Scientist: The starting design is a 64-residue minibinder: MSLVDELEEIFDEAEDSDDYEELEKVAQKIAKKIDNSKPASDEERQEAQEILMEVYEKLEEVEE

Its target is a bacterial lipoyl synthase: MNSLRVSQILSQLGATTVCQHAQCPNIARCFLEGQATFMILGSTCTRQCRFCAVYKSDARPLSVDMDEPSRIREAVRLMNLSYVVITSVTRDDLPDAGSLSFVRTIEAVRSLSKDIKIEVLIPDFQGKALSLKRVLDAGPDVLAHNLETVERLYKDVRPQANYRLSLRLLSQVKEGNLKILTKSSLMLGLGETREELIAALQDLQKCGCDILTLGQYLAPSKNHYPVQEFISREQFKEYEEIAYDLGFKSVMSGPLVRSSYRAQEAYNNSINPNFQIPNPKQIPISKF

Structure prediction before any mutation:
Amino acid sequence: MNSLRVSQILSQLGATTVCQHAQCPNIARCFLEGQATFMILGSTCTRQCRFCAVYKSDARPLSVDMDEPSRIREAVRLMNLSYVVITSVTRDDLPDAGSLSFVRTIEAVRSLSKDIKIEVLIPDFQGKALSLKRVLDAGPDVLAHNLETVERLYKDVRPQANYRLSLRLLSQVKEGNLKILTKSSLMLGLGETREELIAALQDLQKCGCDILTLGQYLAPSKNHYPVQEFISREQFKEYEEIAYDLGFKSVMSGPLVRSSYRAQEAYNNSINPNFQIPNPKQIPISKF
Amino acid sequence: MSLVDELEEIFDEAEDSDDYEELEKVAQKIAKKIDNSKPASDEERQEAQEILMEVYEKLEEVEE
């Protein structure tokens, strides 16, 4: 399926993928490999994160679209996807923080095939335990919640978020259902120190986080938080090795990595503990 | 000549290459030039890095 046909299907169904919205460099590869990331609950976020390309508006976010889950199911069917990532903008305006829309979308995709793997990338739901429980009960294969950066930088980068709340959310997944794999991501180059990054990885490991992605932060515009540092491939490789030494089951670490980067491969690696990441299809080892 | 213009010329050397060793040398050359320069703006700095990331994309394609 070529990118023009995919765009026509998504436009006709009114479904949005994150890769198209974020101008992701891996969009063609993801679709060819049977993976897509759908954004539900509209495109207007209720928070003002300084790193995020998502449209910000004075207008109220749209009401919940009850037909959206079936539109996503049809997109998954027409695109013959085998791995589906579902995410949303933050919807603090909703009583359930958007959790019911995640549940309905999981159920809609499940109705197509038991073989389709479902990953959800959720906001913090304002810490609402019922919202998290609903999503856990719907039984995604992977539940992701991005830590994004180290604790010190939250005030500057994510002022409406809470570092410790995000960690507790990931711990609560493991307390509620050990069969669900957990995933988190950080963007590097926001001004974190090496020691602060390692401490954040330790915090995630203590929460039982299974899958980690580390990628390079790029500012969406000059009005966003500026890039403080470009992390070398060698530094990303070092952090990958540290993360595996800490006990993460699957690590994707590199300048091209995003939270949904090769998500099916990351999932497969996490369930095959004898599979070493540096062996097959490995990005060449840094020469120095 | 701007940093970005210089990096684009270096990238052009590898634009059609499918040789891993050649692409890796180009990536290292570009990375060193970025490290040794002082870009005029944050925008130029990020644009220079994006050129390097295009080489990384080619490296991933060759490995497949």

How does the binder sit?

Colleague: Mainly on its third helix. Binder Arg45, Gln46 and Gln49 gather around target Phe230, while binder Met53 and Tyr56 cover target Pro255 and Leu256. Binder Glu60 and Glu64 form salt bridges with target Arg29 and Arg262, and Glu24, on the binder's second helix, pairs with target Arg233. These structures and every outcome are computational predictions, with no lab measurement behind them.

Scientist: What does the first step, Glu60Met/Glu64Leu, do to the binder?

Colleague: Predicted affinity falls sharply. Both glutamates pair with target Arg29 and Arg262, and Glu60 also hydrogen-bonds to target Tyr261. Hydrophobic replacements cannot balance those arginines, a likely cause, though the variant has no reliable placement to inspect.

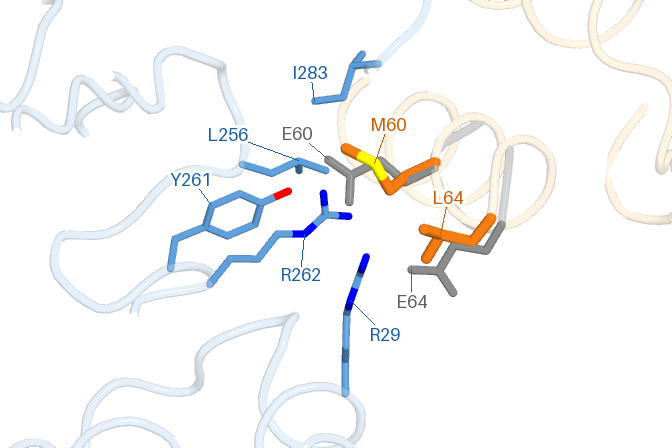
Glu60Met/Glu64Leu on the earlier pose, with old side chains gray, new ones orange, and target residues, including Arg29, Tyr261 and Arg262, blue. Throughout, dashed lines are the polar contacts of just the one model drawn; the description keeps to bonds found in a majority of the models.

Scientist: How about Glu24Asp/Glu43Asp?

Colleague: It scores below the start, and its placement is uncertain. Both edits keep the charge but shorten the side chain. Binder Glu43 has no steady partner here, so the likelier problem is Asp24 struggling to reach target Arg233.

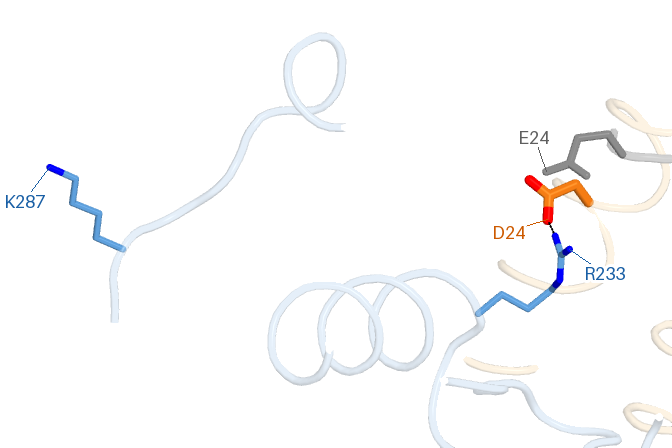
Glu24Asp beside target Arg233 and Lys287.

Scientist: And Glu57Lys/Glu60Leu/Glu63Lys, on the third helix?

Colleague: The modelled interface deteriorates badly, leaving no dependable pose. In the start, binder Glu57 rests on target Leu256, Glu60 holds two salt bridges, and Glu63 is free. Removing three acids and adding two lysines probably makes this end a poor match for the target's arginines.

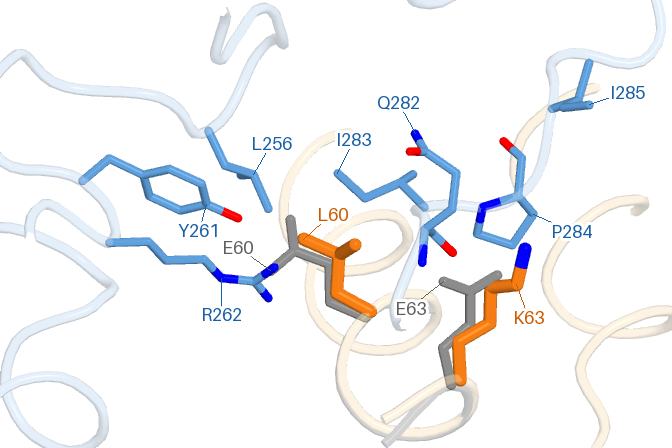
Glu60Leu/Glu63Lys on the earlier pose, near target Leu256, Tyr261 and Arg262.

Scientist: What comes of Pro39Thr/Arg45His/Gln46Ile?

Colleague: A large fall in predicted affinity. Binder Pro39 is a loop residue without a steady contact, but Arg45 hydrogen-bonds to the target backbone at Val227 and Gln228, as Gln46 does at target Ala219. Shorter histidine and nonpolar isoleucine may forfeit those bonds, but no trustworthy pose confirms it.

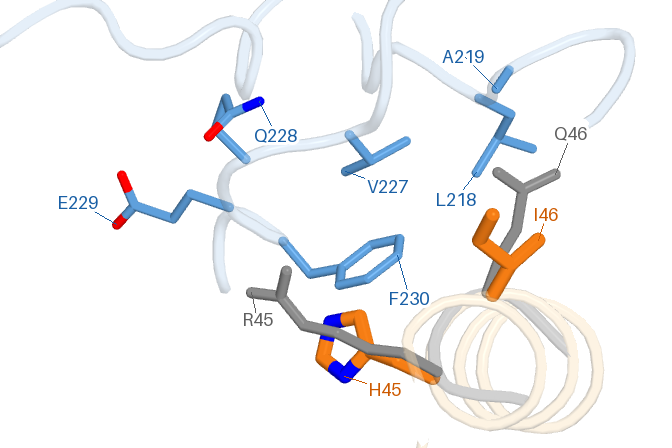
Arg45His/Gln46Ile on the earlier pose, with target Ala219, Val227, Gln228 and Phe230.

Scientist: Where does Tyr20Trp/Arg45Tyr/Glu57Asn land?

Colleague: Far below the start. Binder Tyr20 only grazes target Arg233, and Glu57 lies against target Leu256. A rigid ring at binder position 45 may fail to reproduce arginine's backbone bonds, though three edits and an unsettled pose leave the cause open.

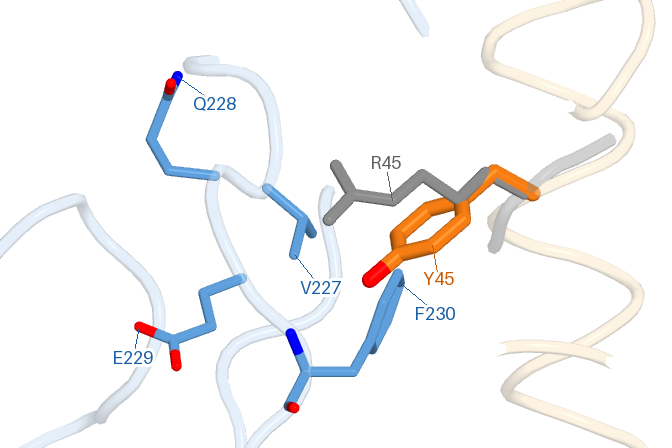
Arg45Tyr on the earlier pose, alongside target Val227 through Phe230.

Scientist: What about Lys29Arg/Asp35Asn/Asp42Pro?

Colleague: Predicted affinity rises, and this becomes the running best. Where binder Asp35 has no steady contact, Asn35 lies against target Glu229 and Phe230 and hydrogen-bonds to the latter's backbone. Shedding a negative charge beside a glutamate plausibly helps. Binder position 42 goes from brushing target Pro226 to resting on target Lys222, while the binder's own Arg29 stays unengaged.

The pose also shifts. Binder Tyr20, Ile34 and Gln46 gain contacts with target Arg233, Phe230 and Ser221, respectively, while binder Arg45, Gln46 and Met53 leave target Phe230, Leu218 and Leu256. No single edit can take the credit, and all three carry forward.

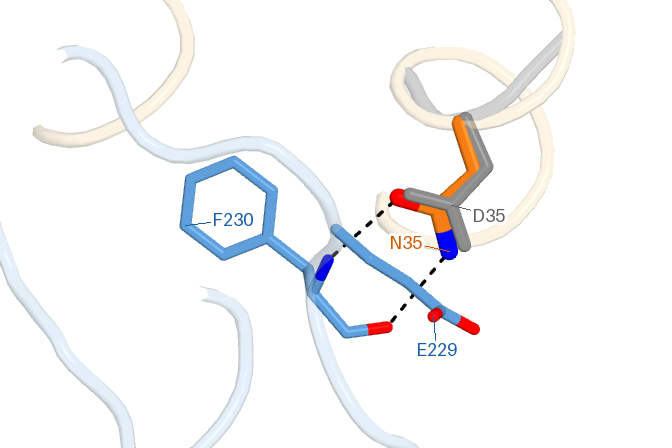
Asp35Asn with target Glu229 and Phe230, the old binder overlaid on the new pose.

Scientist: From there, what does Tyr20His/Glu57Asp do?

Colleague: It scores about level with the running best and is not kept. Binder His20 only skims target Arg233, giving up tyrosine's hydrogen bond, so that bond seems dispensable. Either acid at binder position 57 makes just a glancing contact with target Leu256.

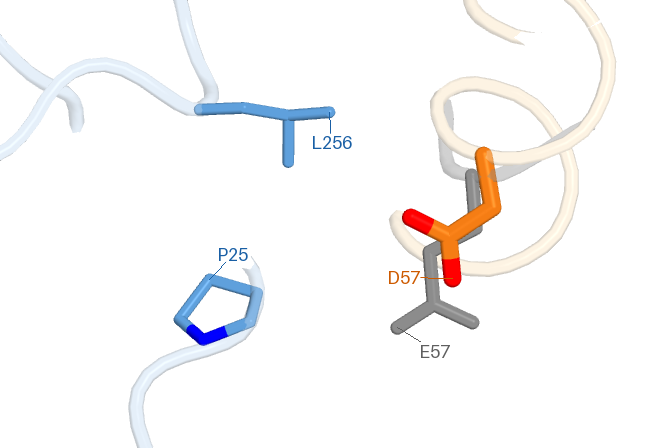
Glu57Asp near target Pro25 and Leu256.

Scientist: And Glu43Arg/Tyr56Arg/Glu63Arg?

Colleague: Predicted affinity falls steeply, with no credible placement. In the running best, binder Glu43 pairs with target Lys222 and Glu63 with target Arg233, while the binder's Tyr56 ring lies across target Arg233, Pro255 and Leu256. All three new arginines would face positive charge, so repulsion is a reasonable inference.

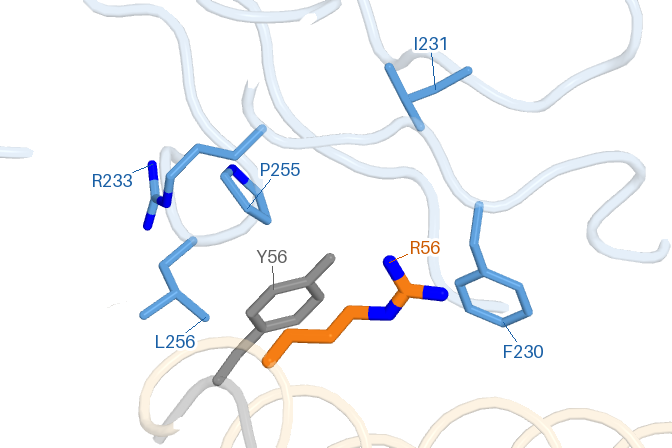
Tyr56Arg among target Arg233, Pro255 and Leu256.

Scientist: How does Glu43Trp/Arg45Val/Glu60Val fare?

Colleague: It scores far below the running best and cannot be placed reliably. Tryptophan cannot keep the salt bridge to target Lys222. At this stage binder Arg45 just brushes target Pro226, and Glu60 leans on target Leu256. Two valines, which suit helices poorly, might also weaken the third helix.

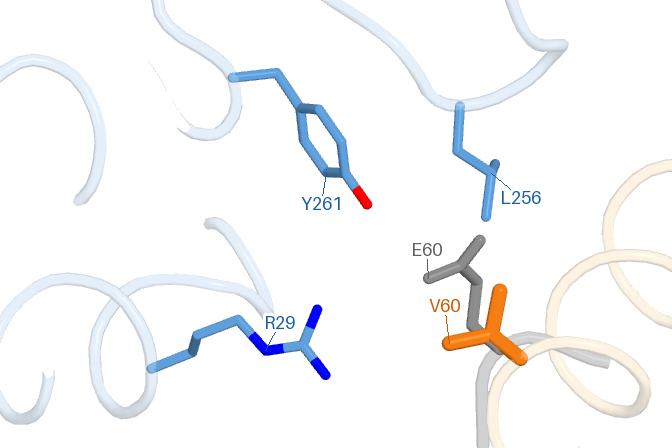
Glu60Val with target Arg29, Leu256 and Tyr261.

Scientist: What happens with Glu24Ala/Ile34Ser/Asn35Arg, on the second helix?

Colleague: The modelled interface deteriorates severely, and no clear pose emerges. Alanine removes a partner for target Arg233, serine offers target Phe230 less nonpolar surface, and arginine may be too long to copy binder Asn35's backbone bond. Any of these could contribute.

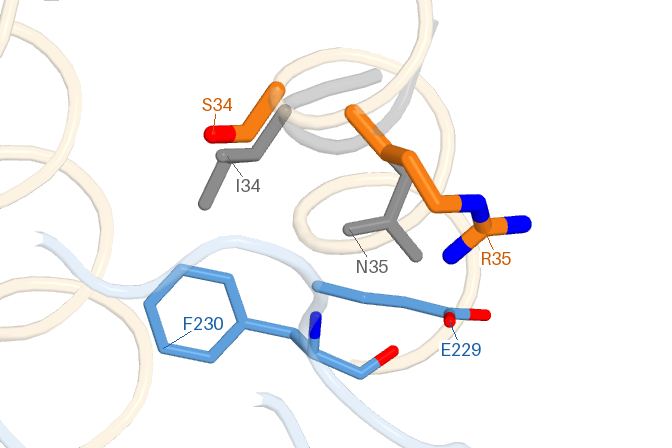
Ile34Ser/Asn35Arg on the earlier pose, beside target Glu229 and Phe230.

Scientist: And Tyr20Ala/Gln28Ala?

Colleague: The modelled interface improves, so both edits join the running best. Neither alanine holds a target contact: the hydrogen bond to target Arg233 and a faint touch on target Glu234 disappear. Elsewhere, binder Arg45 settles onto target Pro226, Glu57 onto target Leu256, and Glu60 hydrogen-bonds to target Tyr261. Trimming the second helix may let the third seat better.

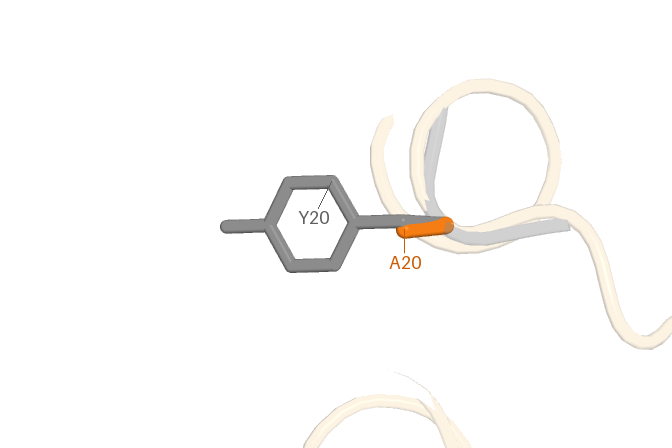
Tyr20Ala, the old binder overlaid on the new pose, with no target residue near enough to draw.

Scientist: What is the effect of Glu43Asp/Gln46Ile?

Colleague: Predicted affinity is essentially unchanged, and the running best stays. Binder Asp43 keeps the salt bridge to target Lys222. Ile46 loses the backbone bond to target Ala219 but still lies against target Ser221 and Lys222. Both edits appear in earlier losing steps, which hints that their companions matter more there, although the pose has since moved.

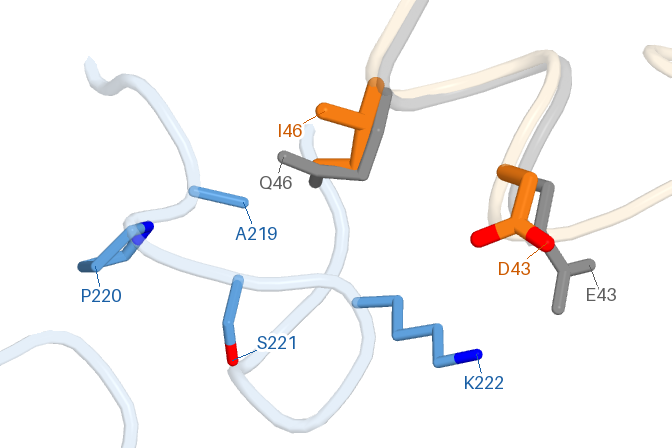
Glu43Asp/Gln46Ile along the target loop from Ala219 to Lys222.

Scientist: How about Pro42Leu/Glu57Leu/Glu64Gly?

Colleague: That scores below the running best. Binder Gly64 gives up the salt bridges to target Arg29 and Arg262, Leu42 hardly reaches target Lys222, and Arg45 comes off target Pro226. Binder Leu57 keeps the contact with target Leu256, so the losses at the helix's two ends are the likelier causes.

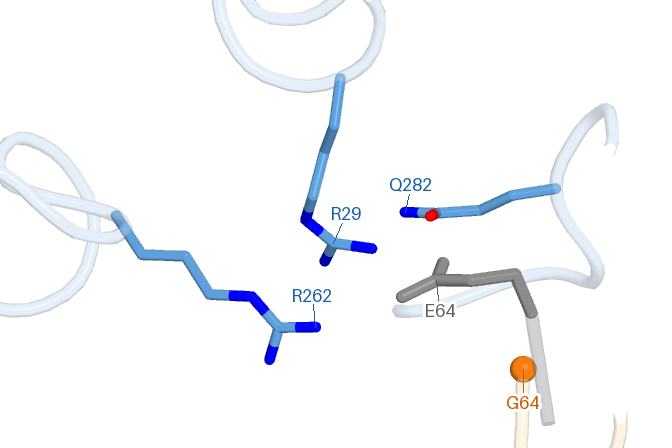
Glu64Gly near target Arg29, Arg262 and Gln282.

Scientist: What does Glu24Thr/Gln46Ser/Leu59Arg give?

Colleague: A steep fall in predicted affinity, and an unresolved pose. Binder Glu24 and Leu59 both contact target Arg233, so these edits remove an acid and add a probably repulsive charge beside it. Serine at binder position 46 may also be too short to lie along the target loop around Ser221.

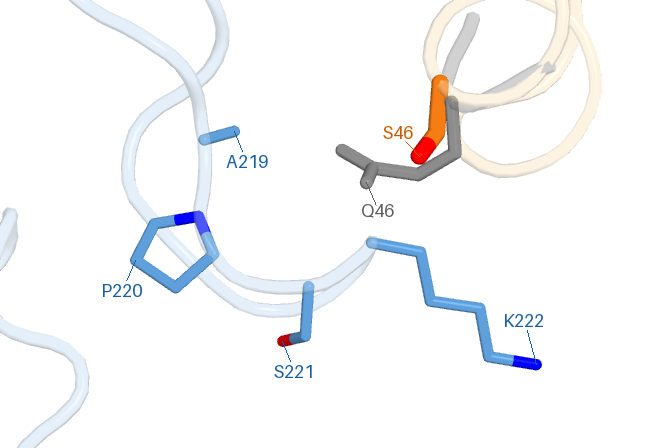
Gln46Ser on the earlier pose, with target Ala219 through Lys222.

Scientist: And Asn35Arg/Glu60Val/Glu61Trp?

Colleague: The modelled interface deteriorates greatly, with no convincing placement. Binder Glu61 has no steady partner, but Asn35 bonds to the backbone of target Phe230, and Glu60 now engages target Tyr261 and Arg262. Disturbing both polar anchors together could explain it.

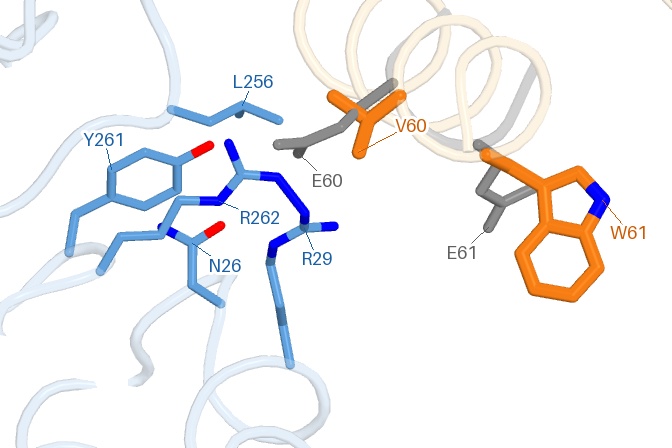
Glu60Val/Glu61Trp near target Arg29, Tyr261 and Arg262.

Scientist: How does Leu59Tyr/Glu60Ile/Glu64Pro compare?

Colleague: Predicted affinity falls, though a pose survives. Binder Tyr59 adds a hydrogen bond to target Arg233, and Gln46 adds one to the backbone of target Lys222. Binder Ile60 still meets target Leu256, but positions 60 and 64 lose all their polar contacts. Binder Glu57 and Glu63 also release target Leu256 and Arg233. The new bonds apparently cannot cover those losses.

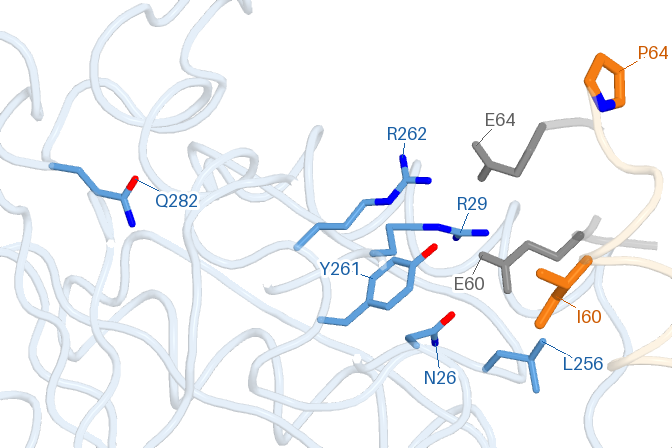
Glu60Ile/Glu64Pro with target Arg29, Leu256, Tyr261 and Arg262.

Scientist: What about Gln49Trp/Glu60Arg?

Colleague: It scores far below the running best, without a dependable pose. Binder Gln49 fits against target Leu218 and Phe230 and bonds to the backbone of target Ala219, a space tryptophan may crowd. Binder Arg60 would put positive charge beside target Arg262, replacing a salt bridge with likely repulsion.

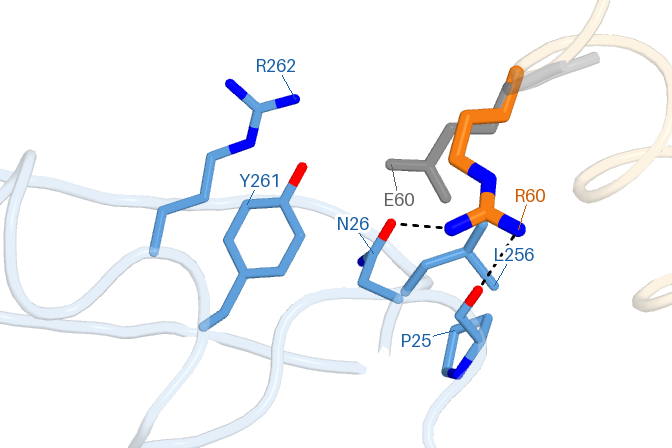
Glu60Arg beside target Leu256, Tyr261 and Arg262.

Scientist: Which design is best overall?

Colleague: The one carrying Tyr20Ala/Gln28Ala/Lys29Arg/Asp35Asn/Asp42Pro, which scores far above the start and has a confidently predicted interface: MSLVDELEEIFDEAEDSDDAEELEKVAARIAKKINNSKPASPEERQEAQEILMEVYEKLEEVEE

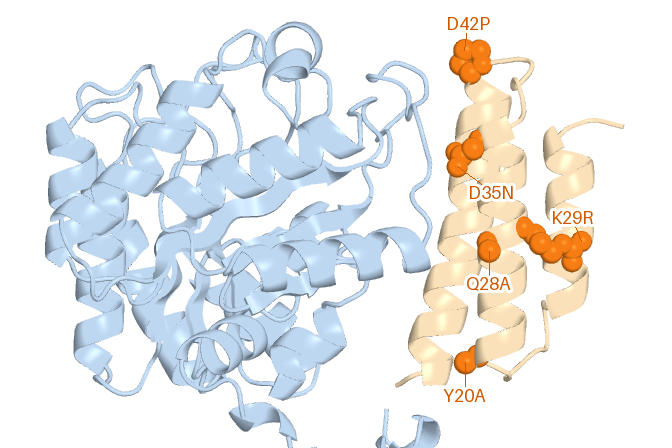
The final complex, target pale blue and binder pale orange, with side chains that differ from the start as orange spheres.

Scientist: So what does this target want from a binder?

Colleague: The predictions favor acids facing its positive residues: binder Glu24 and Glu63 at target Arg233, binder Glu60 at target Arg262, binder Glu64 at target Arg29 and Arg262, and either acid at binder position 43 for target Lys222.

Between these, they favor nonpolar packing, with binder Ile34, Leu52 and Met53 around target Phe230, Tyr56 over target Pro255 and Leu256, and Leu59 along target Arg233. Neutral amides at binder positions 35 and 49 bond to the target backbone, while position 46 tolerates isoleucine. Proline at 42 and alanines at 20 and 28 suit the best design.

They disfavor positive or hydrophobic replacements for the paired acids, especially binder Glu60, and arginine at binder positions 35, 56 or 59. Because every step combines edits, each preference for a single position remains an inference.